Biochemist: The target is bacterial L-rhamnose mutarotase: MPRHCLALDLKDDATAIAEYKRYHVKIWPEVKQSLFDAGIEDMEIYLLGTRMFMIMDVSDSFSLEAKAAADAVNQKVQEWETIMHRFQKQLPQSKADQWWVPMERVFTLAEQ

The starting antibody Fv, numbered sequentially along its heavy (HC) and light (LC) chains, is: VH: QVQLQESGPGLVKPSQTLSLTCSFSGFSVSDIYLVPGWIRQPSGKGLEWLAYIFWNDEAFYNPSLKSRLTISKDTSKNQVSLKITSVTAADTAVYFCARADKFAIDYWGQGTLVTVSS VL: DIQMTQSTSSLSASVGDRVTITCRASQRIDGWLAWYQQKPGKAVKLLIYYASKLQSGVPSRFSGSGSGTDYTLTISSLQQEDFATYFCQQEGSYPPTFGQGTKLEIK

In silico complex, binder last:
Amino acid sequence: MPRHCLALDLKDDATAIAEYKRYHVKIWPEVKQSLFDAGIEDMEIYLLGTRMFMIMDVSDSFSLEAKAAADAVNQKVQEWETIMHRFQKQLPQSKADQWWVPMERVFTLAEQ
Amino acid sequence: QVQLQESGPGLVKPSQTLSLTCSFSGFSVSDIYLVPGWIRQPSGKGLEWLAYIFWNDEAFYNPSLKSRLTISKDTSKNQVSLKITSVTAADTAVYFCARADKFAIDYWGQGTLVTVSS
Amino acid sequence: DIQMTQSTSSLSASVGDRVTITCRASQRIDGWLAWYQQKPGKAVKLLIYYASKLQSGVPSRFSGSGSGTDYTLTISSLQQEDFATYFCQQEGSYPPTFGQGTKLEIK
Repeated sequence: MPRHCLALDLKDDATAIAEYKRYHVKIWPEVKQSLFDAGIEDMEIYLLGTRMFMIMDVSDSFSLEAKAAADAVNQKVQEWETIMHRFQKQLPQSKADQWWVPMERVFTLAEQ
Repeated sequence: QVQLQESGPGLVKPSQTLSLTCSFSGFSVSDIYLVPGWIRQPSGKGLEWLAYIFWNDEAFYNPSLKSRLTISKDTSKNQVSLKITSVTAADTAVYFCARADKFAIDYWGQGTLVTVSS
Repeated sequence: DIQMTQSTSSLSASVGDRVTITCRASQRIDGWLAWYQQKPGKAVKLLIYYASKLQSGVPSRFSGSGSGTDYTLTISSLQQEDFATYFCQQEGSYPPTFGQGTKLEIK
């Protein structure tokens, strides 16, 4: 099962961090469905201070590009992303409209 | 139908604790998506956010007043309360309870006047 | 804290007039701005959220616009019931903060 790892920051504000966590206790049903429709089979987000790490296990047919295209025409996902951007801080490496940035895998034990 | 109703003392003497209660109907104060809170308006002045409380009782306060404020929730009565300690004349204001949604405060109470006077 | 400034504290206007009220933030708030209407003895009413979105049940003569630090509430054809005080509020950064209000009075 393919794995994707992505990074993003939160704003350095205690209330914004708490709000971000609150929204992720129970995400909107439409957002949850959009993740499964894209072929995401599992996802976790970790936080250390203001730094976030997302890990996803996805189907063999998954593509970040296809997910982005589906999200762009989904009103509930767009509304959700607008709210998330209130709490998030783009990384220096991100492109102008990029929030979660894919990470390079620099080591895998299985290939040793 | 969403309704918010403040209840408060009207008159409080300086140095005492001001206590306010808001009764909510039409939604639960335990709703994870909606955030009850308090706003005040001193006479002839603008609105000032005081506090809000999350479904899990985590509370957030205006930093300029944080040491004097306590917000709490009573789920069984569907009520939210605010206490302000060590009040002065500067705390004379109309106090509003409020409900925030994802973008803004979508419902306000009518407000209750509290006067701090000896 | 983000300071919200409504440079006009009072406006006089007549029924049927087009009215514009402005609000400026001390730093970028990226559209996280709401407009409220306040009348004495009544609950404060949300008019506009996220700078330009009309709240359900609010007449279409109300509209909002702006970006960055500068925001505007427009009433396209003033009605008798629109004489009130109008406040902007930002929620782009904590704590949420309000403008001092603009009172709209009958001319």

Structural biologist: All structures and binding outcomes here are computed predictions, and none has been measured.

Biochemist: What happens in the first round, with HC F54->V?

Structural biologist: HC F54 lies against target A18, E19 and R22. Predicted binding is reduced, so the start remains the working design. Valine reaches only R22, and two HC hydrogen bonds to the target disappear, although HC Y52 gains one. Valine is probably too short to cover this helix.

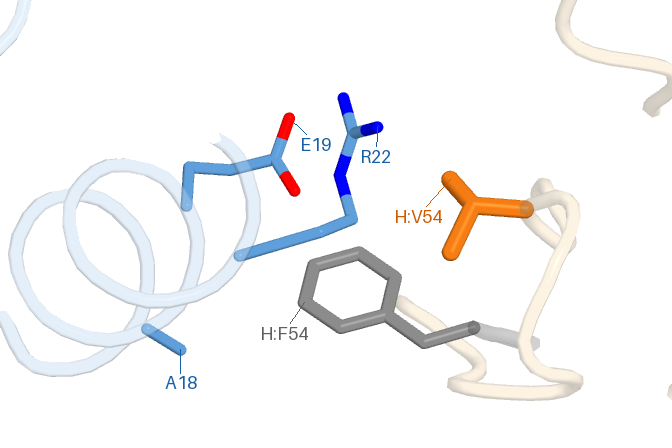
HC F54->V near target A18, E19 and R22, with the old side chain gray, the new one orange and target residues blue. Here and below, any dashes link polar atoms that lie close in one sampled model; the description keeps to bonds found in a majority of the models.

Biochemist: And HC A100->E/HC K102->N/LC S93->E?

Structural biologist: Only HC K102 makes steady contact, touching target W28 and I83 and forming a salt bridge with E79. The variant outperforms the start in silico and becomes the working design. Asparagine hydrogen-bonds to target Y23, and HC F103 moves onto target E19 and Y23. That may outweigh placing HC E100 near the like-charged E19, but no substitution is isolated.

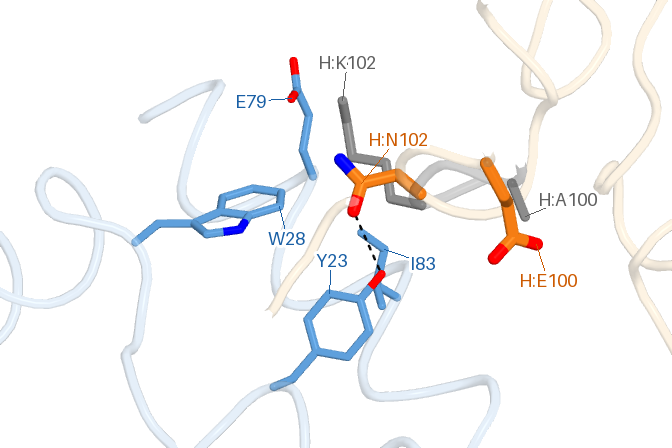
HC K102->N/HC A100->E with target Y23, W28, E79 and I83.

Biochemist: What about LC Y50->S/LC E91->L/LC G92->A?

Structural biologist: LC Y50 rests on target T82, LC E91 has a backbone hydrogen bond to target R86, and LC G92 grazes that arginine. Predicted affinity is lower, so none is kept. Leucine and alanine both make backbone bonds to R86, but serine loses T82, a possible cause.

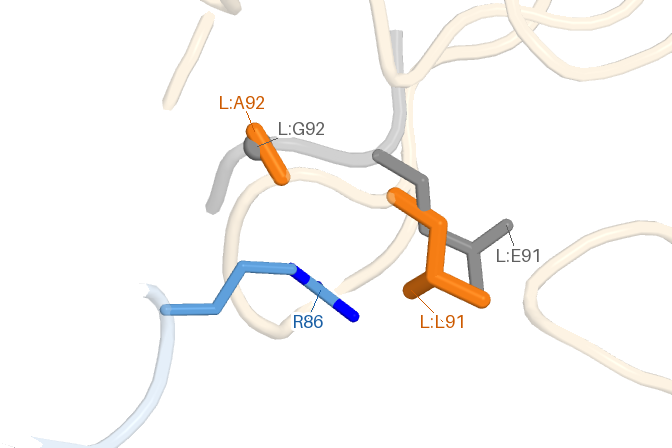
LC E91->L/LC G92->A beside target R86.

Biochemist: How does HC W55->Y fare?

Structural biologist: The tryptophan sits against target R22 and V25. Tyrosine is superior by the score and joins the working design. It touches the same residues, so the contacts don't explain the gain.

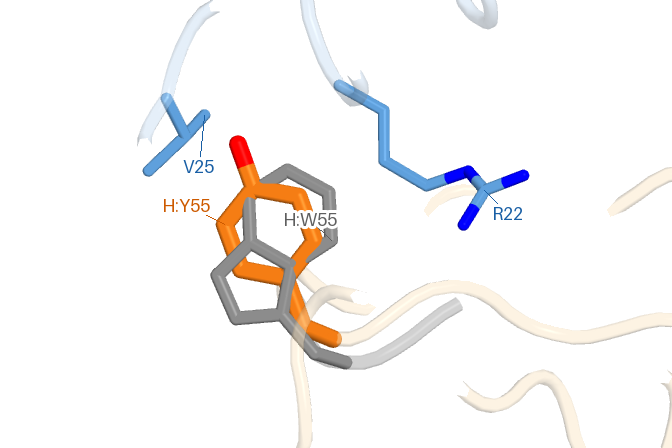
HC W55->Y against target R22 and V25.

Biochemist: What comes of HC F60->L/HC F103->W?

Structural biologist: HC F60 covers target T15 and A18, while HC F103 nestles among target E19, Y23, I83, R86 and F87. The pair badly underperforms in silico and is dropped. No reliable binding arrangement emerges. Tryptophan may be too bulky for the space between the helices, though leucine could contribute.

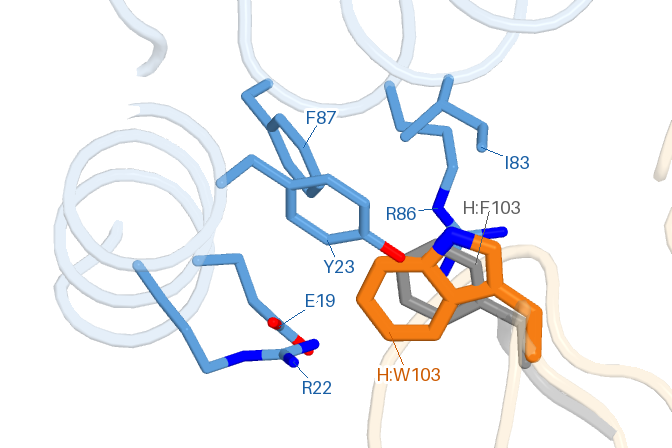
HC F103->W, overlaid on the earlier design's pose, among target E19, R22, Y23, I83, R86 and F87.

Biochemist: And HC N102->Y/LC Y50->D?

Structural biologist: HC N102 hydrogen-bonds to target Y23 and touches I83, and LC Y50 meets target T82. Predicted binding is sharply reduced, so both stay as they were. The new tyrosine contacts target Y23, W28 and I83 but lacks the bond to Y23, while aspartate loses T82. HC F103 also leaves target E19 and Y23. Any of these losses could matter.

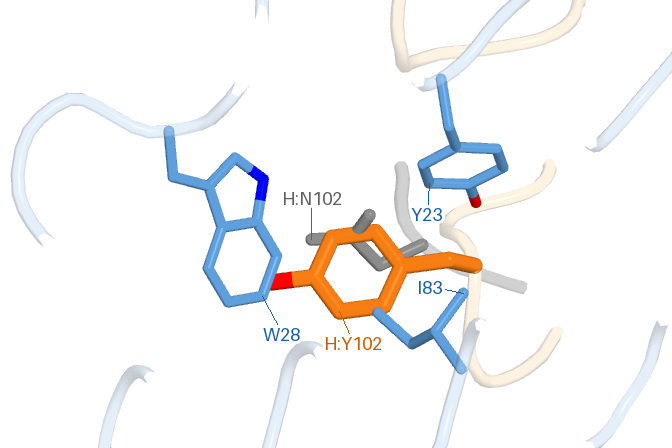
HC N102->Y with target Y23, W28 and I83.

Biochemist: What does HC F103->I/LC E93->S do?

Structural biologist: HC F103 spans both target helices, whereas LC E93 has no steady partner. This variant is far inferior by the score and is discarded. It cannot be placed with confidence, and losing the aromatic ring seems the likelier cause.

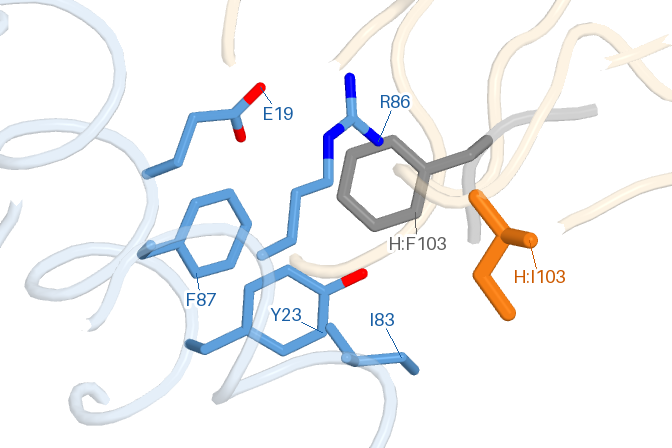
HC F103->I among target E19, Y23, I83, R86 and F87.

Biochemist: And LC W32->L on its own?

Structural biologist: The tryptophan lies across target T82, I83 and R86. Predicted affinity is much lower, so it stays tryptophan. Leucine retains only R86, and HC F103 loses target E19 and Y23. The broad ring apparently covers a stretch of helix that leucine cannot.

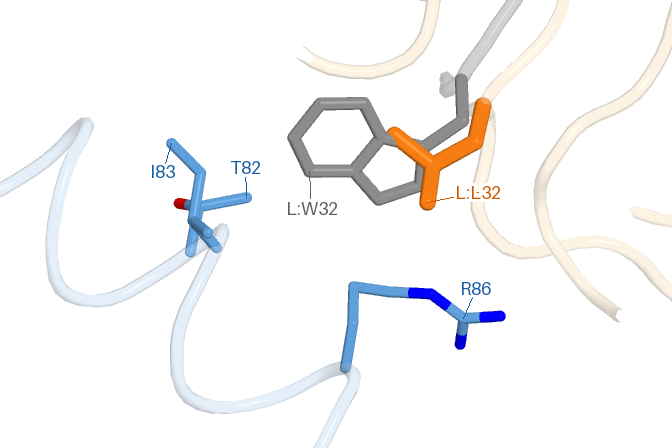
LC W32->L against target T82, I83 and R86.

Biochemist: How does the round with HC F54->L/HC E100->A go?

Structural biologist: HC F54 contacts target A18, E19 and R22, and HC E100 sits near that same E19. Predicted binding is essentially unchanged, and the working design stands. Leucine keeps only R22, while alanine removes the like-charge pairing. Relief of repulsion might offset the lost packing.

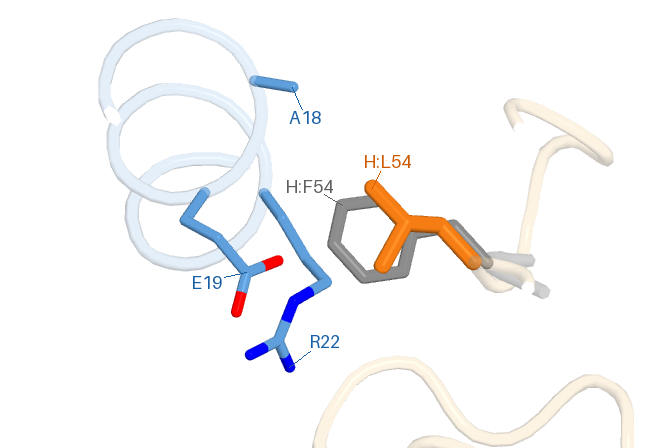
HC F54->L near target A18, E19 and R22.

Biochemist: What about HC I32->V/LC G92->D?

Structural biologist: HC I32 touches target R22 and V25, with a backbone hydrogen bond to R22, and LC G92 just brushes target R86. Predicted binding is improved, and both substitutions carry forward. The contacts stay the same, leaving the gain unexplained, although aspartate might attract R86 from a distance.

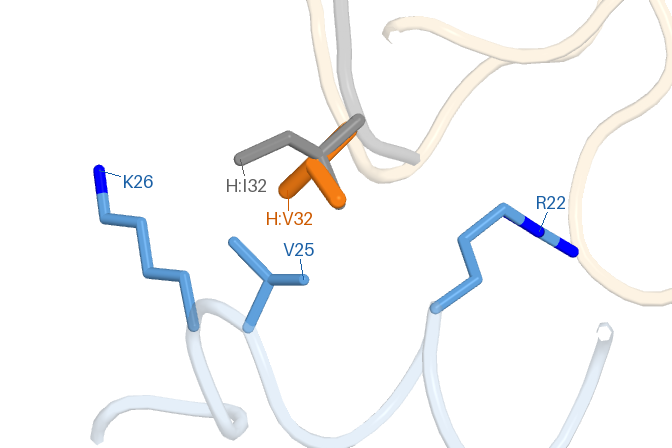
HC I32->V with target R22, V25 and K26.

Biochemist: And LC W32->L/LC E91->W?

Structural biologist: LC W32 covers target T82, I83 and R86, and LC E91 has its backbone bond to R86. In silico, the pair greatly underperforms the working design and is set aside. Leucine again holds only R86, and the new tryptophan finds no steady partner. Since LC W32->L is costly alone, it may account for much of this.

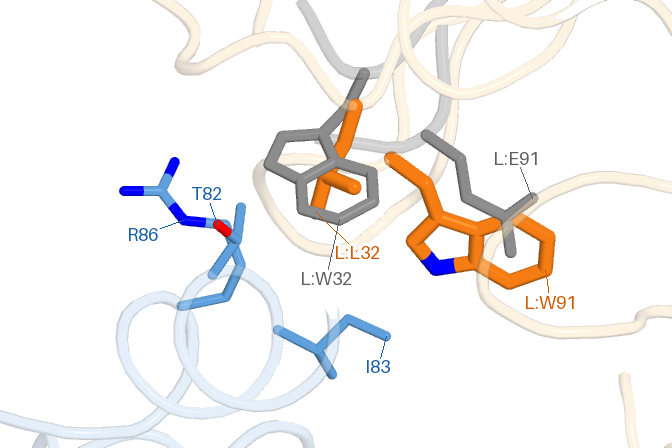
LC W32->L/LC E91->W beside target T82, I83 and R86.

Biochemist: What happens with HC E58->I/LC D92->E?

Structural biologist: Both are at the fringe, skimming target A18 and R86 respectively. Predicted affinity is far lower, and neither is kept. The binder shifts, with LC E92 forming a salt bridge to target R22 and HC F60 leaving target A18. The new bridge seemingly belongs to a poorer overall fit.

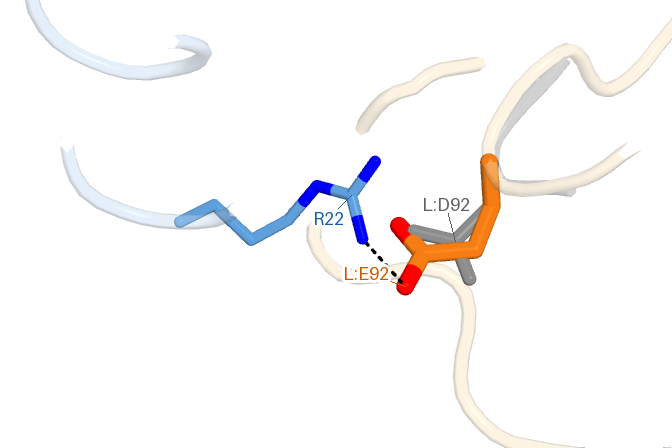
LC D92->E near target R22, with the old binder overlaid on the new pose.

Biochemist: How about HC F54->H/LC Y94->G?

Structural biologist: HC F54 lies on target A18, E19 and R22, while LC Y94 touches target T15 and hydrogen-bonds to E19. By the score it is about a tie, so the working design stays. Glycine loses the tyrosine's contacts, but histidine touches E19 and R22 and supplies its own bond to E19, perhaps compensating.

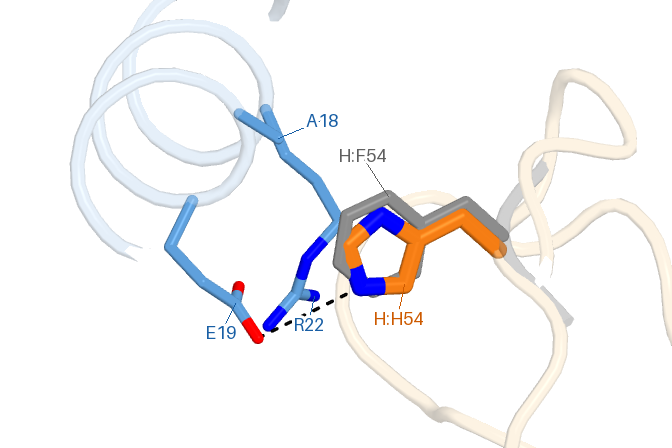
HC F54->H with target A18, E19 and R22.

Biochemist: And HC L34->Y/LC E91->S?

Structural biologist: HC L34 scarcely reaches target R22, and LC E91 makes a backbone bond to target R86. This pair outperforms the working design in silico and replaces it. Tyrosine remains marginal and serine keeps the bond, which needs no particular side chain. The contacts offer no clear reason for the gain.

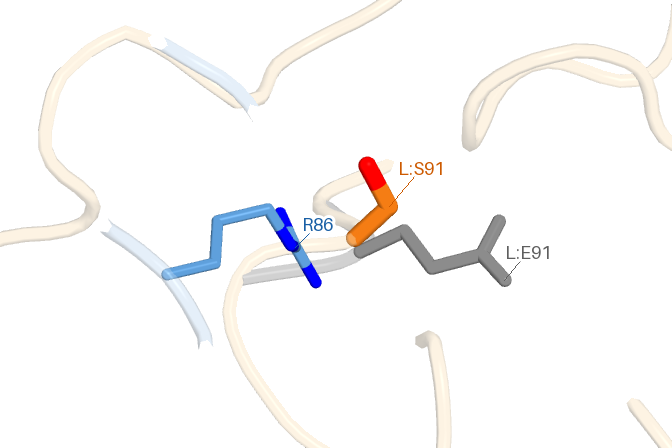
LC E91->S beside target R86.

Biochemist: What does HC V32->I/HC N102->I/LC D30->Q give?

Structural biologist: HC V32 meets target R22 and V25, HC N102 bonds to target Y23 and touches I83, and LC D30 has no steady contact. Predicted binding is greatly reduced, and the set is dropped. Contacts at HC 32 and LC 30 are unchanged. HC I102 touches more of the target, but its side chain cannot hydrogen-bond to Y23. As with tyrosine there, extra packing may be a poor trade for that bond.

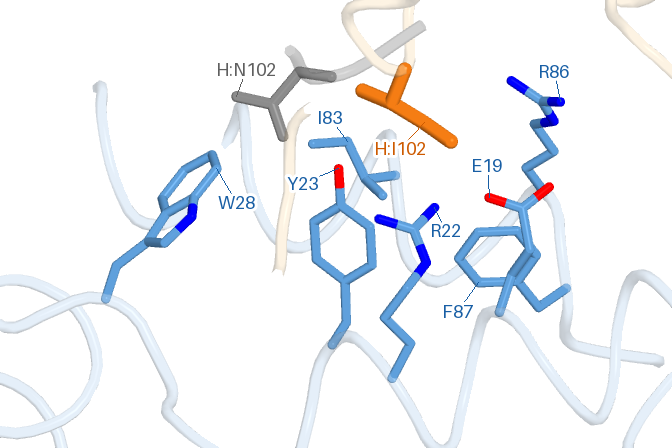
HC N102->I among target E19, R22, Y23, W28, I83, R86 and F87.

Biochemist: And LC Y50->L/LC S91->K?

Structural biologist: LC Y50 leans on target T82, and LC S91 holds the backbone bond to target R86. The result is inferior by the score and is not adopted. Leucine hardly reaches T82, while lysine keeps the bond but brings a positive charge beside R86. Lost packing and repulsion are both plausible causes.

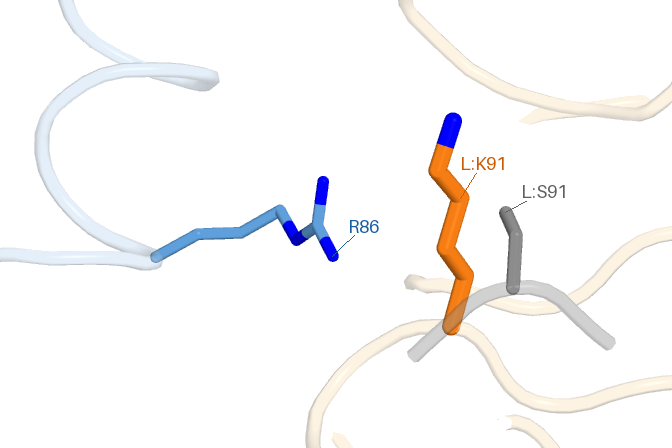
LC S91->K beside target R86.

Biochemist: What about HC F103->W alone?

Structural biologist: The phenylalanine contacts target E19, Y23, R86 and F87. Predicted affinity is much lower, so it is retained. Tryptophan gives up those contacts and merely grazes target I83. Together with the isoleucine round, this suggests a site suited to a ring of phenylalanine's size.

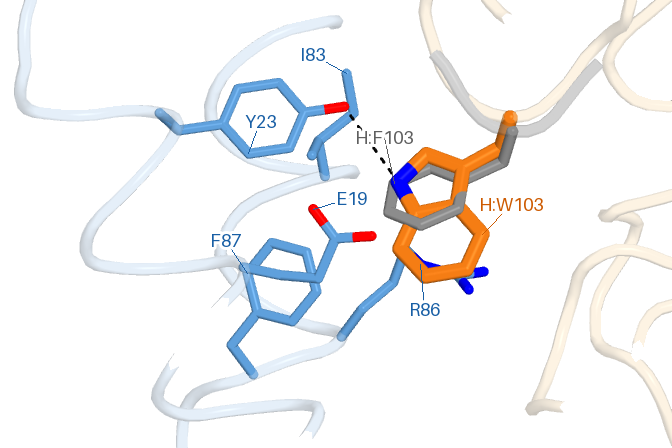
HC F103->W among target E19, Y23, I83, R86 and F87.

Biochemist: Which design is best overall?

Structural biologist: The one carrying HC I32->V/HC L34->Y/HC W55->Y/HC A100->E/HC K102->N and LC E91->S/LC G92->D/LC S93->E. It is far superior to the start by the score, and its interface is predicted with confidence: VH: QVQLQESGPGLVKPSQTLSLTCSFSGFSVSDVYYVPGWIRQPSGKGLEWLAYIFYNDEAFYNPSLKSRLTISKDTSKNQVSLKITSVTAADTAVYFCAREDNFAIDYWGQGTLVTVSS VL: DIQMTQSTSSLSASVGDRVTITCRASQRIDGWLAWYQQKPGKAVKLLIYYASKLQSGVPSRFSGSGSGTDYTLTISSLQQEDFATYFCQQSDEYPPTFGQGTKLEIK

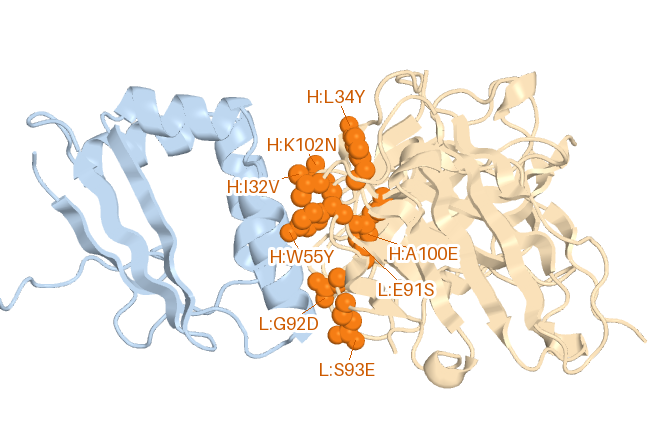
The whole final complex, with the target pale blue, the binder pale orange and side chains that differ from the start as orange spheres.

Biochemist: So what does this target want from a binder?

Structural biologist: The predictions favor well-fitted aromatic rings across two helices. The clearest cases are phenylalanine at HC 103, among target E19, Y23, R86 and F87, and tryptophan at LC 32, over target T82, I83 and R86. Tyrosine is preferred to tryptophan at HC 55, against target R22 and V25. Phenylalanine suits HC 54, though leucine and histidine are tolerated alongside other substitutions.

Less directly, the combined substitutions favor asparagine at HC 102 to bond with target Y23, and tyrosine at LC 50 to cover target T82. Backbone hydrogen bonds from HC 32 to target R22 and from LC 91 to target R86 persist with the smaller valine and serine.

The predictions argue against tryptophan or isoleucine at HC 103, leucine at LC 32 and valine at HC 54. More tentatively, they disfavor a positive charge beside target R86, and trading the hydrogen bond to target Y23 for more hydrophobic contact.